Q: What chemical problem does this site pose?

A: The target is a sterol-binding domain protein from Caldivirga. Its mostly helical site mixes greasy side chains with charged and polar ones, so a binder has to cover the former without stranding the latter away from water. Every structure and binding outcome here is a prediction, with no measurement behind it.

Q: These are the starting sequences.

Target: MDLRYLSMSTSNDPYALIEAKVKEAEKLLSNVKGVKVFQFKGNDYEPFYVMVNNGSLTINKGIHSNPTLTIQVSGDVLAKLLNGQMDPVQAYLSGLIRLSGDLMEAMTLVSLITH

Binder: MSEEVIEELIESIDRETELFEEYKERIKKSENPRKVLRELGKILLEIINKMPESKGRSILSELAFVYYLFLYQVVKERERQ

In silico complex, binder last:
Amino acid sequence: MDLRYLSMSTSNDPYALIEAKVKEAEKLLSNVKGVKVFQFKGNDYEPFYVMVNNGSLTINKGIHSNPTLTIQVSGDVLAKLLNGQMDPVQAYLSGLIRLSGDLMEAMTLVSLITH
Amino acid sequence: MSEEVIEELIESIDRETELFEEYKERIKKSENPRKVLRELGKILLEIINKMPESKGRSILSELAFVYYLFLYQVVKERERQ
């Protein structure tokens, strides 16, 4: 067990929070073309990624070798964002959320998790 | 970047800003503000998808993302009321 993850409650687990949001949107994914890989990284949780493959969805622990977009954000910040407790524009502009890769796909990700 | 390329980028930024302002007003008045926001997201993605890879495209993508986040906050506020 990695001690870095012990401070996190189950209601604020980044993997569980993202999994729930994306699973709720799965019925909307039937017409998504191609492969998209959204990699999540932070200092306080085990990295994981969401893969969308022609409308099919998986979520996996670990680091993908070729992500479409990497989202670097702490678990505390991610939980606050998803629970509506933090202004996402201020978080992004202040560097609490860092994006690399295909920034066009960040809007796709936001659409999936804000339904 | 040449002066001509910079002018084209500025015009594209202005166009994205105009879309942002238009959709902000529509979100304030809509019976379904979340649907209006999703519509804007599709329009911005379509515009950017047509652009060849460039520094300008990257700048416009980041601006579109920031605009989308701003409007998401407006939608959340509307849904609380």
């Amino acid at each position: 067990m990695d001690l870095r993850y012990l401070s996190m409650s189950t209601s604020n687990d980044p993997y569980a929070l993202i999994e729930a949001k994306v699973k709720e949107a799965e019925k909307l994914l039937s017409n998504v073309k191609g492969v998209k890989v959204f990699q999540f990284k932070g200092n306080d949780y085990e990295p994981f990624y969401v893969m969308v493959n022609n409308g099919s969805l998986t979520i996996n622990k670990g680091i993908h070798s070729n992500p479409t977009l990497t989202i670097q954000v702490s678990g505390d910040v991610l939980a606050k964002l998803l629970n509506g407790q933090m202004d996402p524009v201020q978080a992004y502009l202040s560097g609490l959320i860092r994006l690399s890769g295909d920034l066009m796909e960040a809007m796709t990700l936001v659409s999936l998790i804000t339904h | 970047m040449s002066e001509e390329v910079i002018e084209e980028l500025i015009e594209s930024i202005d166009r994205e800003t105009e879309l942002f302002e238009e959709y902000k007003e529509r979100i304030k008045k809509s019976e379904n503000p979340r649907k209006v926001l999703r519509e804007l997201g599709k329009i911005l993605l379509e515009i950017i998808n047509k652009m060849p890879e460039s520094k300008g495209r990257s700048i416009l993508s980041e601006l579109a993302f920031v605009y989308y986040l701003f409007l998401y906050q407006v939608v959340k506020e509307r849904e609380r009321q």

The binder meets the target with its second and third helices, and all mutations are in the binder. What does L45Y do in helix 2, where L45 packs on target M107?

A: By the model, it is much more likely to bind, and it becomes the baseline. Y45 packs on target M104 and E105 and hydrogen-bonds to K36 and E105. Tyrosine probably suits this mixed patch because it adds a polar tip to a nonpolar body.

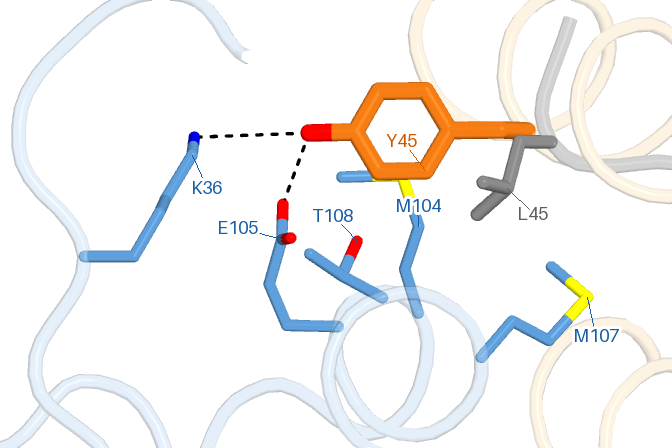
L45Y beside target K36, M104, E105 and M107, with the old side chain gray, the new one orange and target residues blue. The close-ups each come from a single predicted structure, whose polar contacts are dashed; only those that persist from model to model count as bonds in the text.

Q: What about K42E+Y45K+E62D? K42 has no lasting contact, Y45 has those just described, and E62 in helix 3 packs on and hydrogen-bonds to target Y92.

A: The model makes binding far less likely. K45 packs on target M104, forms a salt bridge with E105 and hydrogen-bonds to T108, while E42 stays clear. D62 loses Y92 and only grazes L103. Aspartate may be too short, though this step cannot separate the mutations.

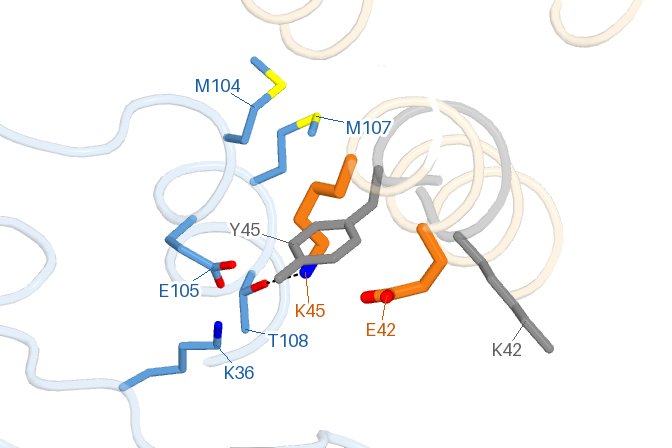
Y45K and K42E with target M104, E105 and T108.

Q: And N49H+A64G? N49 in helix 2 rests on target M104, and A64 in helix 3 on M107.

A: The predicted chance of binding is about the same, so the baseline stays. H49 keeps M104 and hydrogen-bonds to target D102, while G64 just brushes M104. Binder R34 loses its hydrogen bond to the target T114 backbone, so gains and losses may cancel.

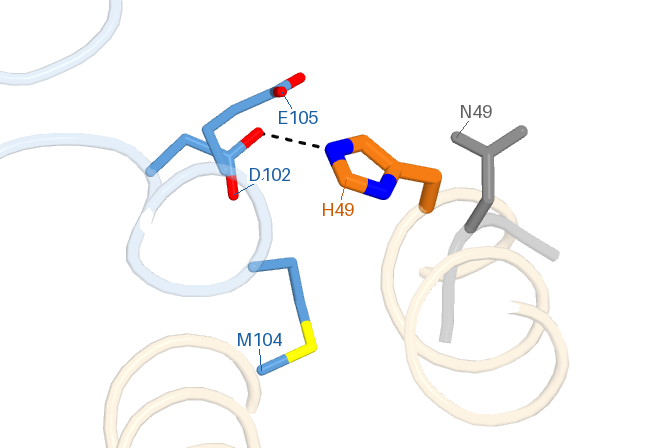
N49H with target D102, M104 and E105.

Q: How does Y45Q+L69E+Q73M fare? Y45 touches target K36, M104 and E105. In helix 3, L69 packs on target P88, V89 and V110, and Q73 on P88.

A: It is much less likely to bind, by the model, and has no reliable docked structure. Putting a charge on the greasy patch under position 69 is a plausible cause, but the other mutations may contribute.

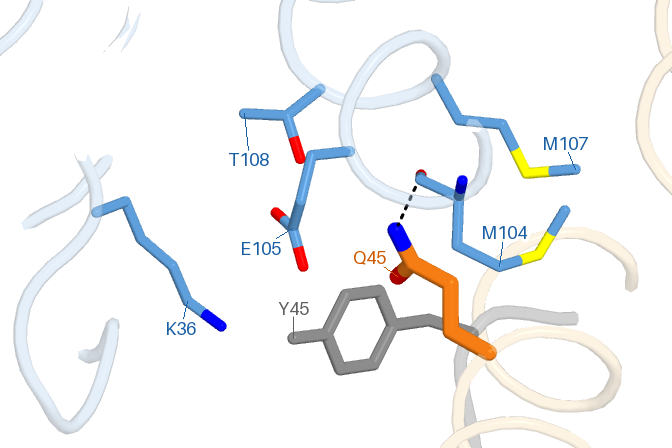
Y45Q with target K36, M104 and E105.

Q: Take R34H+G41A+Y45K, all in helix 2. R34 hydrogen-bonds to the target T114 backbone and packs on H115, G41 skims M107, and Y45 again gives up its ring.

A: The model finds it more likely to bind, making it the new baseline. H34 only brushes target H115, but A41 packs on M107. K45 lays its stem on M104 and M107, with its amine engaging E105 and T108. The added methyl and charge pair could both help. Since Y45K also appears in a losing combination, its partners evidently matter.

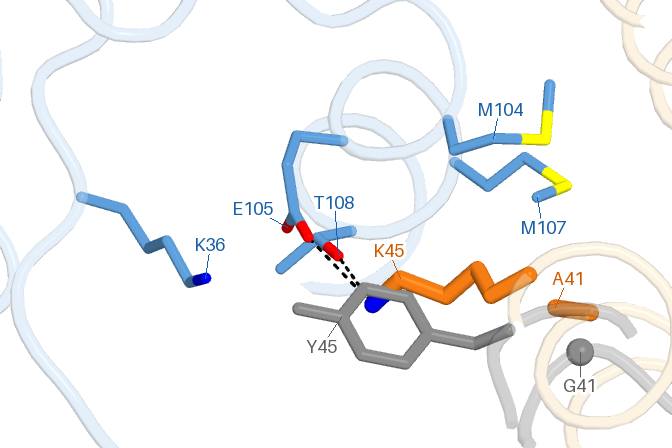
Y45K and G41A with target M104, E105, M107 and T108.

Q: F65, in helix 3, sits among target Y92, L99, L103, A106 and M107. What happens with F65K?

A: Binding becomes far less likely in the model, which cannot place the binder with confidence. This lone mutation suggests that the hydrophobic pocket needs filling and cannot compensate a charge for losing its water.

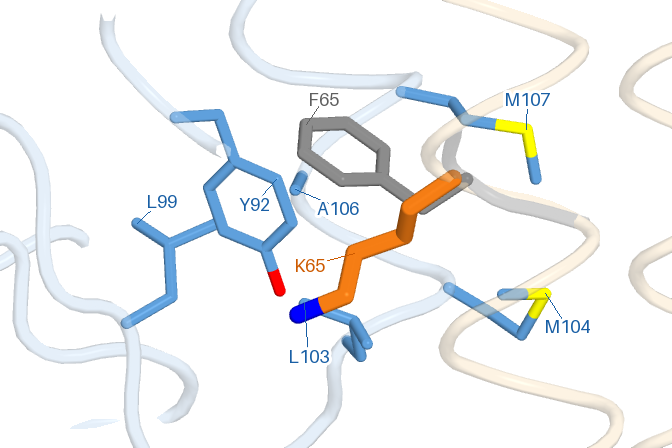
F65K laid onto the earlier design's pose, with target Y92, L99, L103, A106 and M107.

Q: What of R80K, at the end of helix 3, where R80 grazes target G84?

A: It is about as likely to bind, by the model, and is not kept. K80 makes no lasting contact, and there was probably little to lose at this edge.

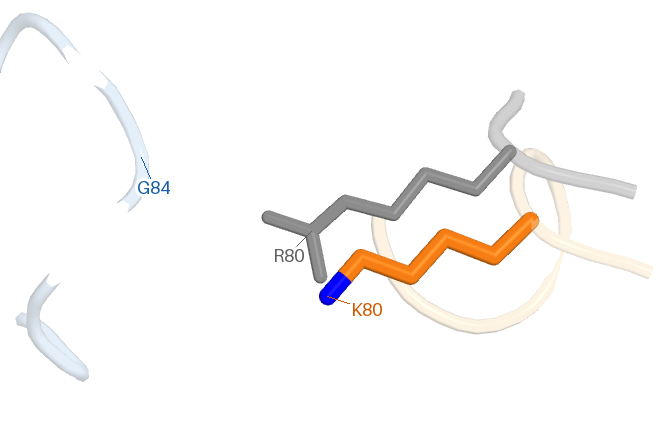
R80K with target G84.

Q: Consider R38H+L44V+K45L in helix 2. R38 brushes target H115, L44 packs on M107, and K45 contacts M104, E105, M107 and T108.

A: The model rates it much less likely to bind. H38 packs on target S111 and V44 keeps M107, but L45 retains only M104, and binder A41 slips off M107. Losing the polar links to E105 and T108 may be the main cost, which a new salt bridge from binder R57 to target D102 does not repay.

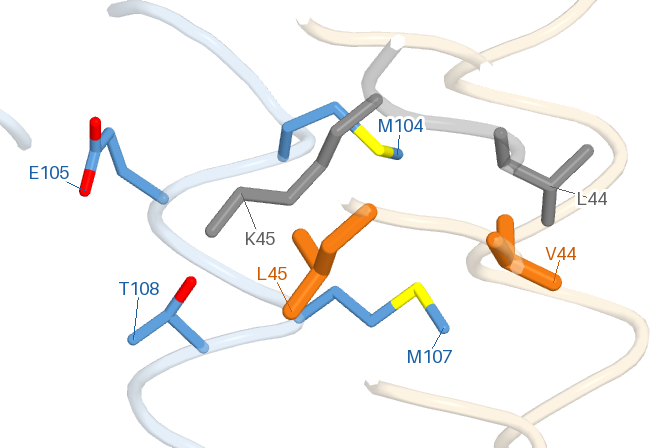
K45L and L44V with target M104, E105, M107 and T108.

Q: And L40F+F70K? L40 in helix 2 has no persistent target contact, and F70 in helix 3 lightly touches target V89.

A: The predicted odds hardly move, and the baseline holds. F40 stays off the target and K70 still skims V89. Position 70 is probably exposed enough to keep a charge in water.

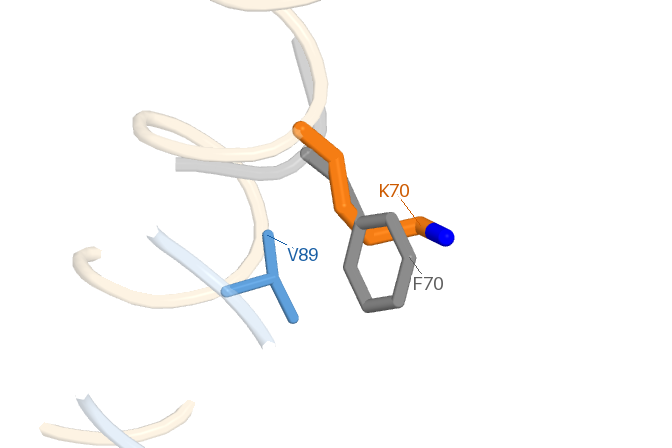
F70K with target V89.

Q: A64 now packs on target M104. What does A64P do?

A: By the model, the binder is far less likely to bind, and no convincing complex emerges. Glycine was tolerated here alongside N49H, so the backbone is the likelier problem. Proline lacks the amide hydrogen that a helix needs and may distort helix 3 right beside binder F65.

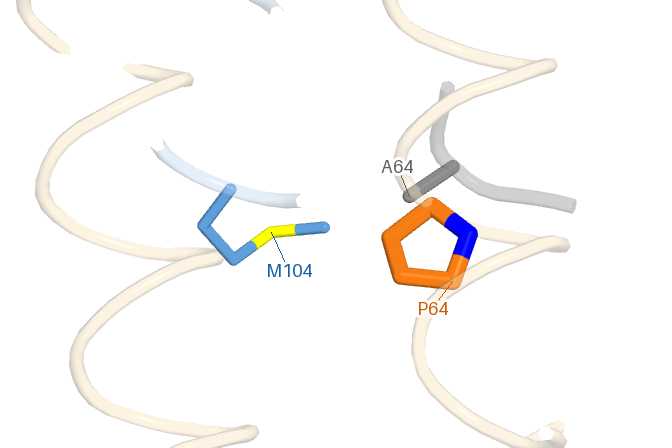
A64P with target M104.

Q: What about H34M+S61F+E62I? H34 grazes target H115. In helix 3, S61 and E62 pack on target L103, and E62 hydrogen-bonds to Y92.

A: Predicted binding is much less likely, with no dependable placement. Isoleucine cannot make that hydrogen bond, and phenylalanine may crowd a space that fits serine, but neither is tested alone.

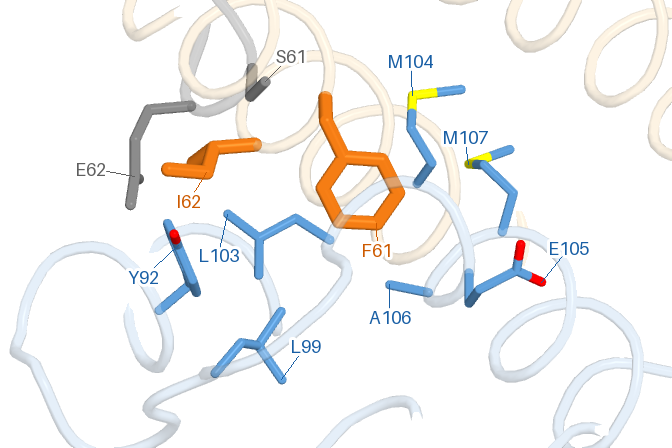
S61F and E62I with target Y92, L103 and M104.

Q: How about A41D+L69I? A41 rests on target M107, and L69 on P88, V89 and Y92.

A: This design is far less likely to bind, by the model. D41 presses a carboxylate against target M107, and I69 contacts V89 and L93. The K45 salt bridge to target E105 and the E62 hydrogen bond to target Y92 both vanish. The misplaced charge or the altered branching could be shifting the whole binder.

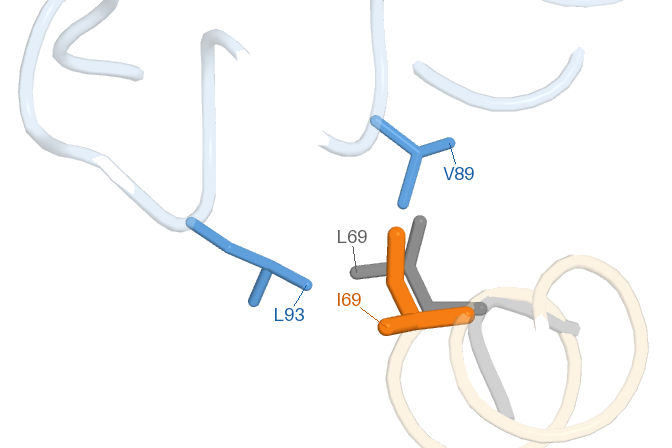
L69I with target V89 and L93, the old binder laid onto the new pose.

Q: Take K45R+R80Q. K45 packs on target M104 and M107 and bonds to E105 and T108, while R80 brushes G84.

A: The model sees essentially no change, so the baseline remains. R45 keeps target M104 and both polar links, and Q80 has no lasting contact. Either long, positive side chain seems to serve at 45.

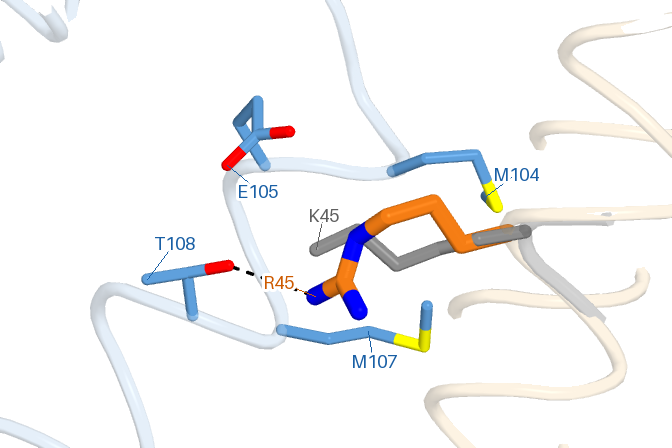
K45R with target M104, E105, M107 and T108.

Q: What does L69E do by itself, replacing the leucine on target P88, V89 and Y92?

A: It leaves the binder much less likely to bind in the model, without a trustworthy pose. This largely nonpolar patch probably offers a carboxylate nothing in exchange for water. L69E alone could therefore account for the earlier loss with Y45Q+L69E+Q73M.

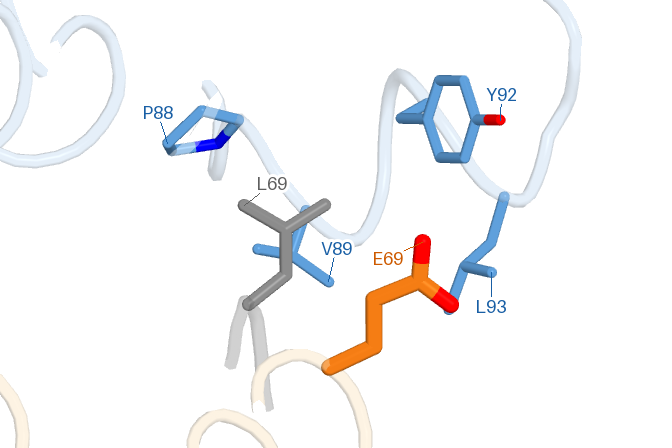
L69E with target P88, V89, Y92 and L93.

Q: And I48V+Q73R? I48 in helix 2 packs on target M104, and Q73 on P88.

A: The pair is more likely to bind, by the model, and becomes the baseline. V48 keeps M104, while R73 forms a salt bridge with target D87 and packs on V89. Binder L69 leaves target P88 and V89 but keeps Y92. The new charge pair is an appealing explanation, although the smaller valine may share the credit.

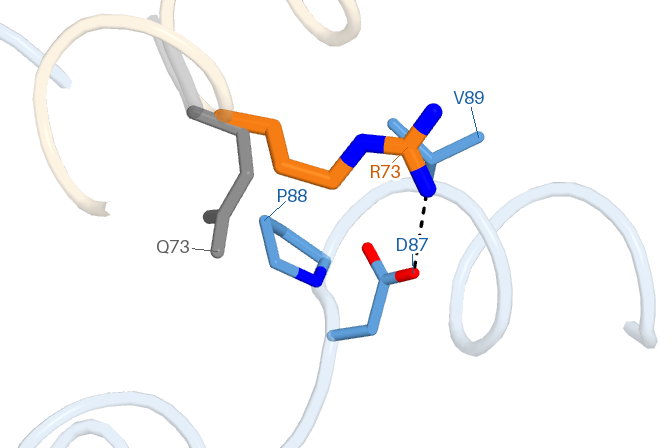
Q73R with target D87, P88 and V89.

Q: What about E62D+F65K+R80K? E62 contacts target Y92 and L103, F65 fills its pocket, and R80 now hydrogen-bonds to the target G84 backbone.

A: The model judges binding far less likely and finds no firm pose. F65K already does that alone, so this step says little about the other mutations.

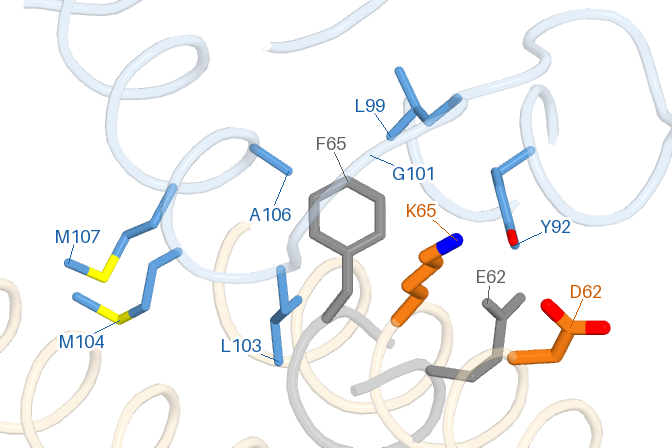
F65K and E62D with target Y92, L99, L103 and M107.

Q: And Y68D+L69Y in helix 3? Y68 packs on target M107 and V110, and L69 on Y92.

A: It is much less likely to bind, by the model, and its placement is uncertain. Aspartate swaps a broad ring for a charge against nonpolar residues, and tyrosine may be too bulky at 69. Either could be responsible.

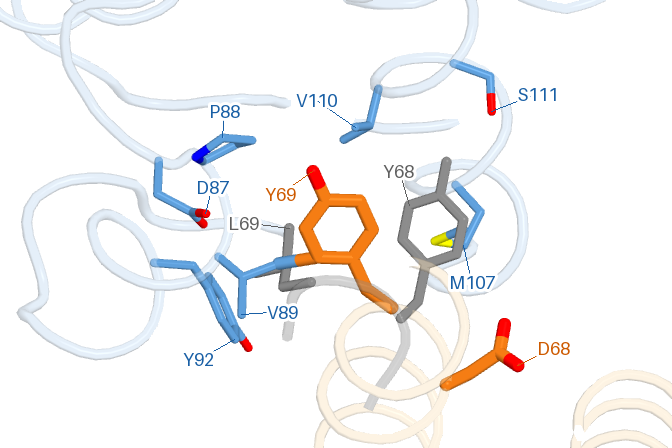
L69Y and Y68D with target V89, Y92, M107 and V110.

Q: Which design is best overall?

A: The one carrying R34H+G41A+L45K+I48V+Q73R. By the model, it is much more likely to bind than the start, and its interface is predicted with confidence.

Final binder: MSEEVIEELIESIDRETELFEEYKERIKKSENPHKVLRELAKILKEIVNKMPESKGRSILSELAFVYYLFLYRVVKERERQ

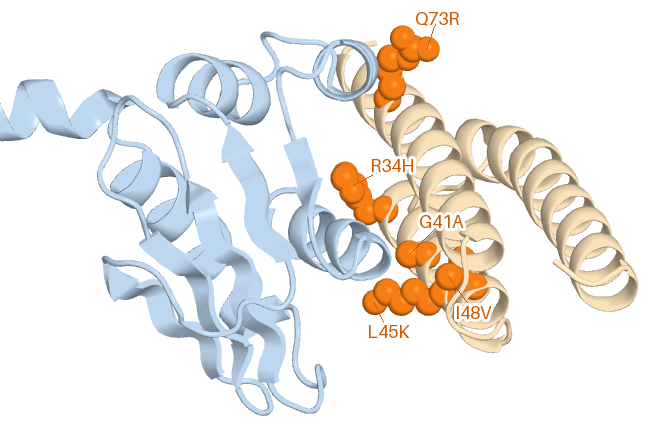
The final complex, with the target pale blue, the binder pale orange and side chains that differ from the start as orange spheres.

Q: What does this target want from a binder?

A: The predictions favor a hydrophobic center on an unbroken helix 3. Binder F65 fills the pocket formed by target Y92, L99, L103, A106 and M107. Beside it, binder L69 packs on target Y92, and binder Y68 and Y72 cover target V110. From helix 2, the binder's nonpolar A41, L44 and V48 cover target M107 and M104.

Around that center, they favor long side chains with matching polar tips: lysine or arginine at binder 45 for target E105 and T108, glutamate at 62 for target Y92, and arginine at 73 for target D87. The support for 62 and 73 comes only from combined mutations. Binder positions 40, 70 and 80 appear more forgiving.

The clearest things to avoid are lysine at binder 65, glutamate at 69 and proline at 64. Aspartate at 41, 62 or 68, bulk at 61 and a purely greasy side chain at 45 also look unfavorable in the predictions, though none is isolated as the cause of a loss.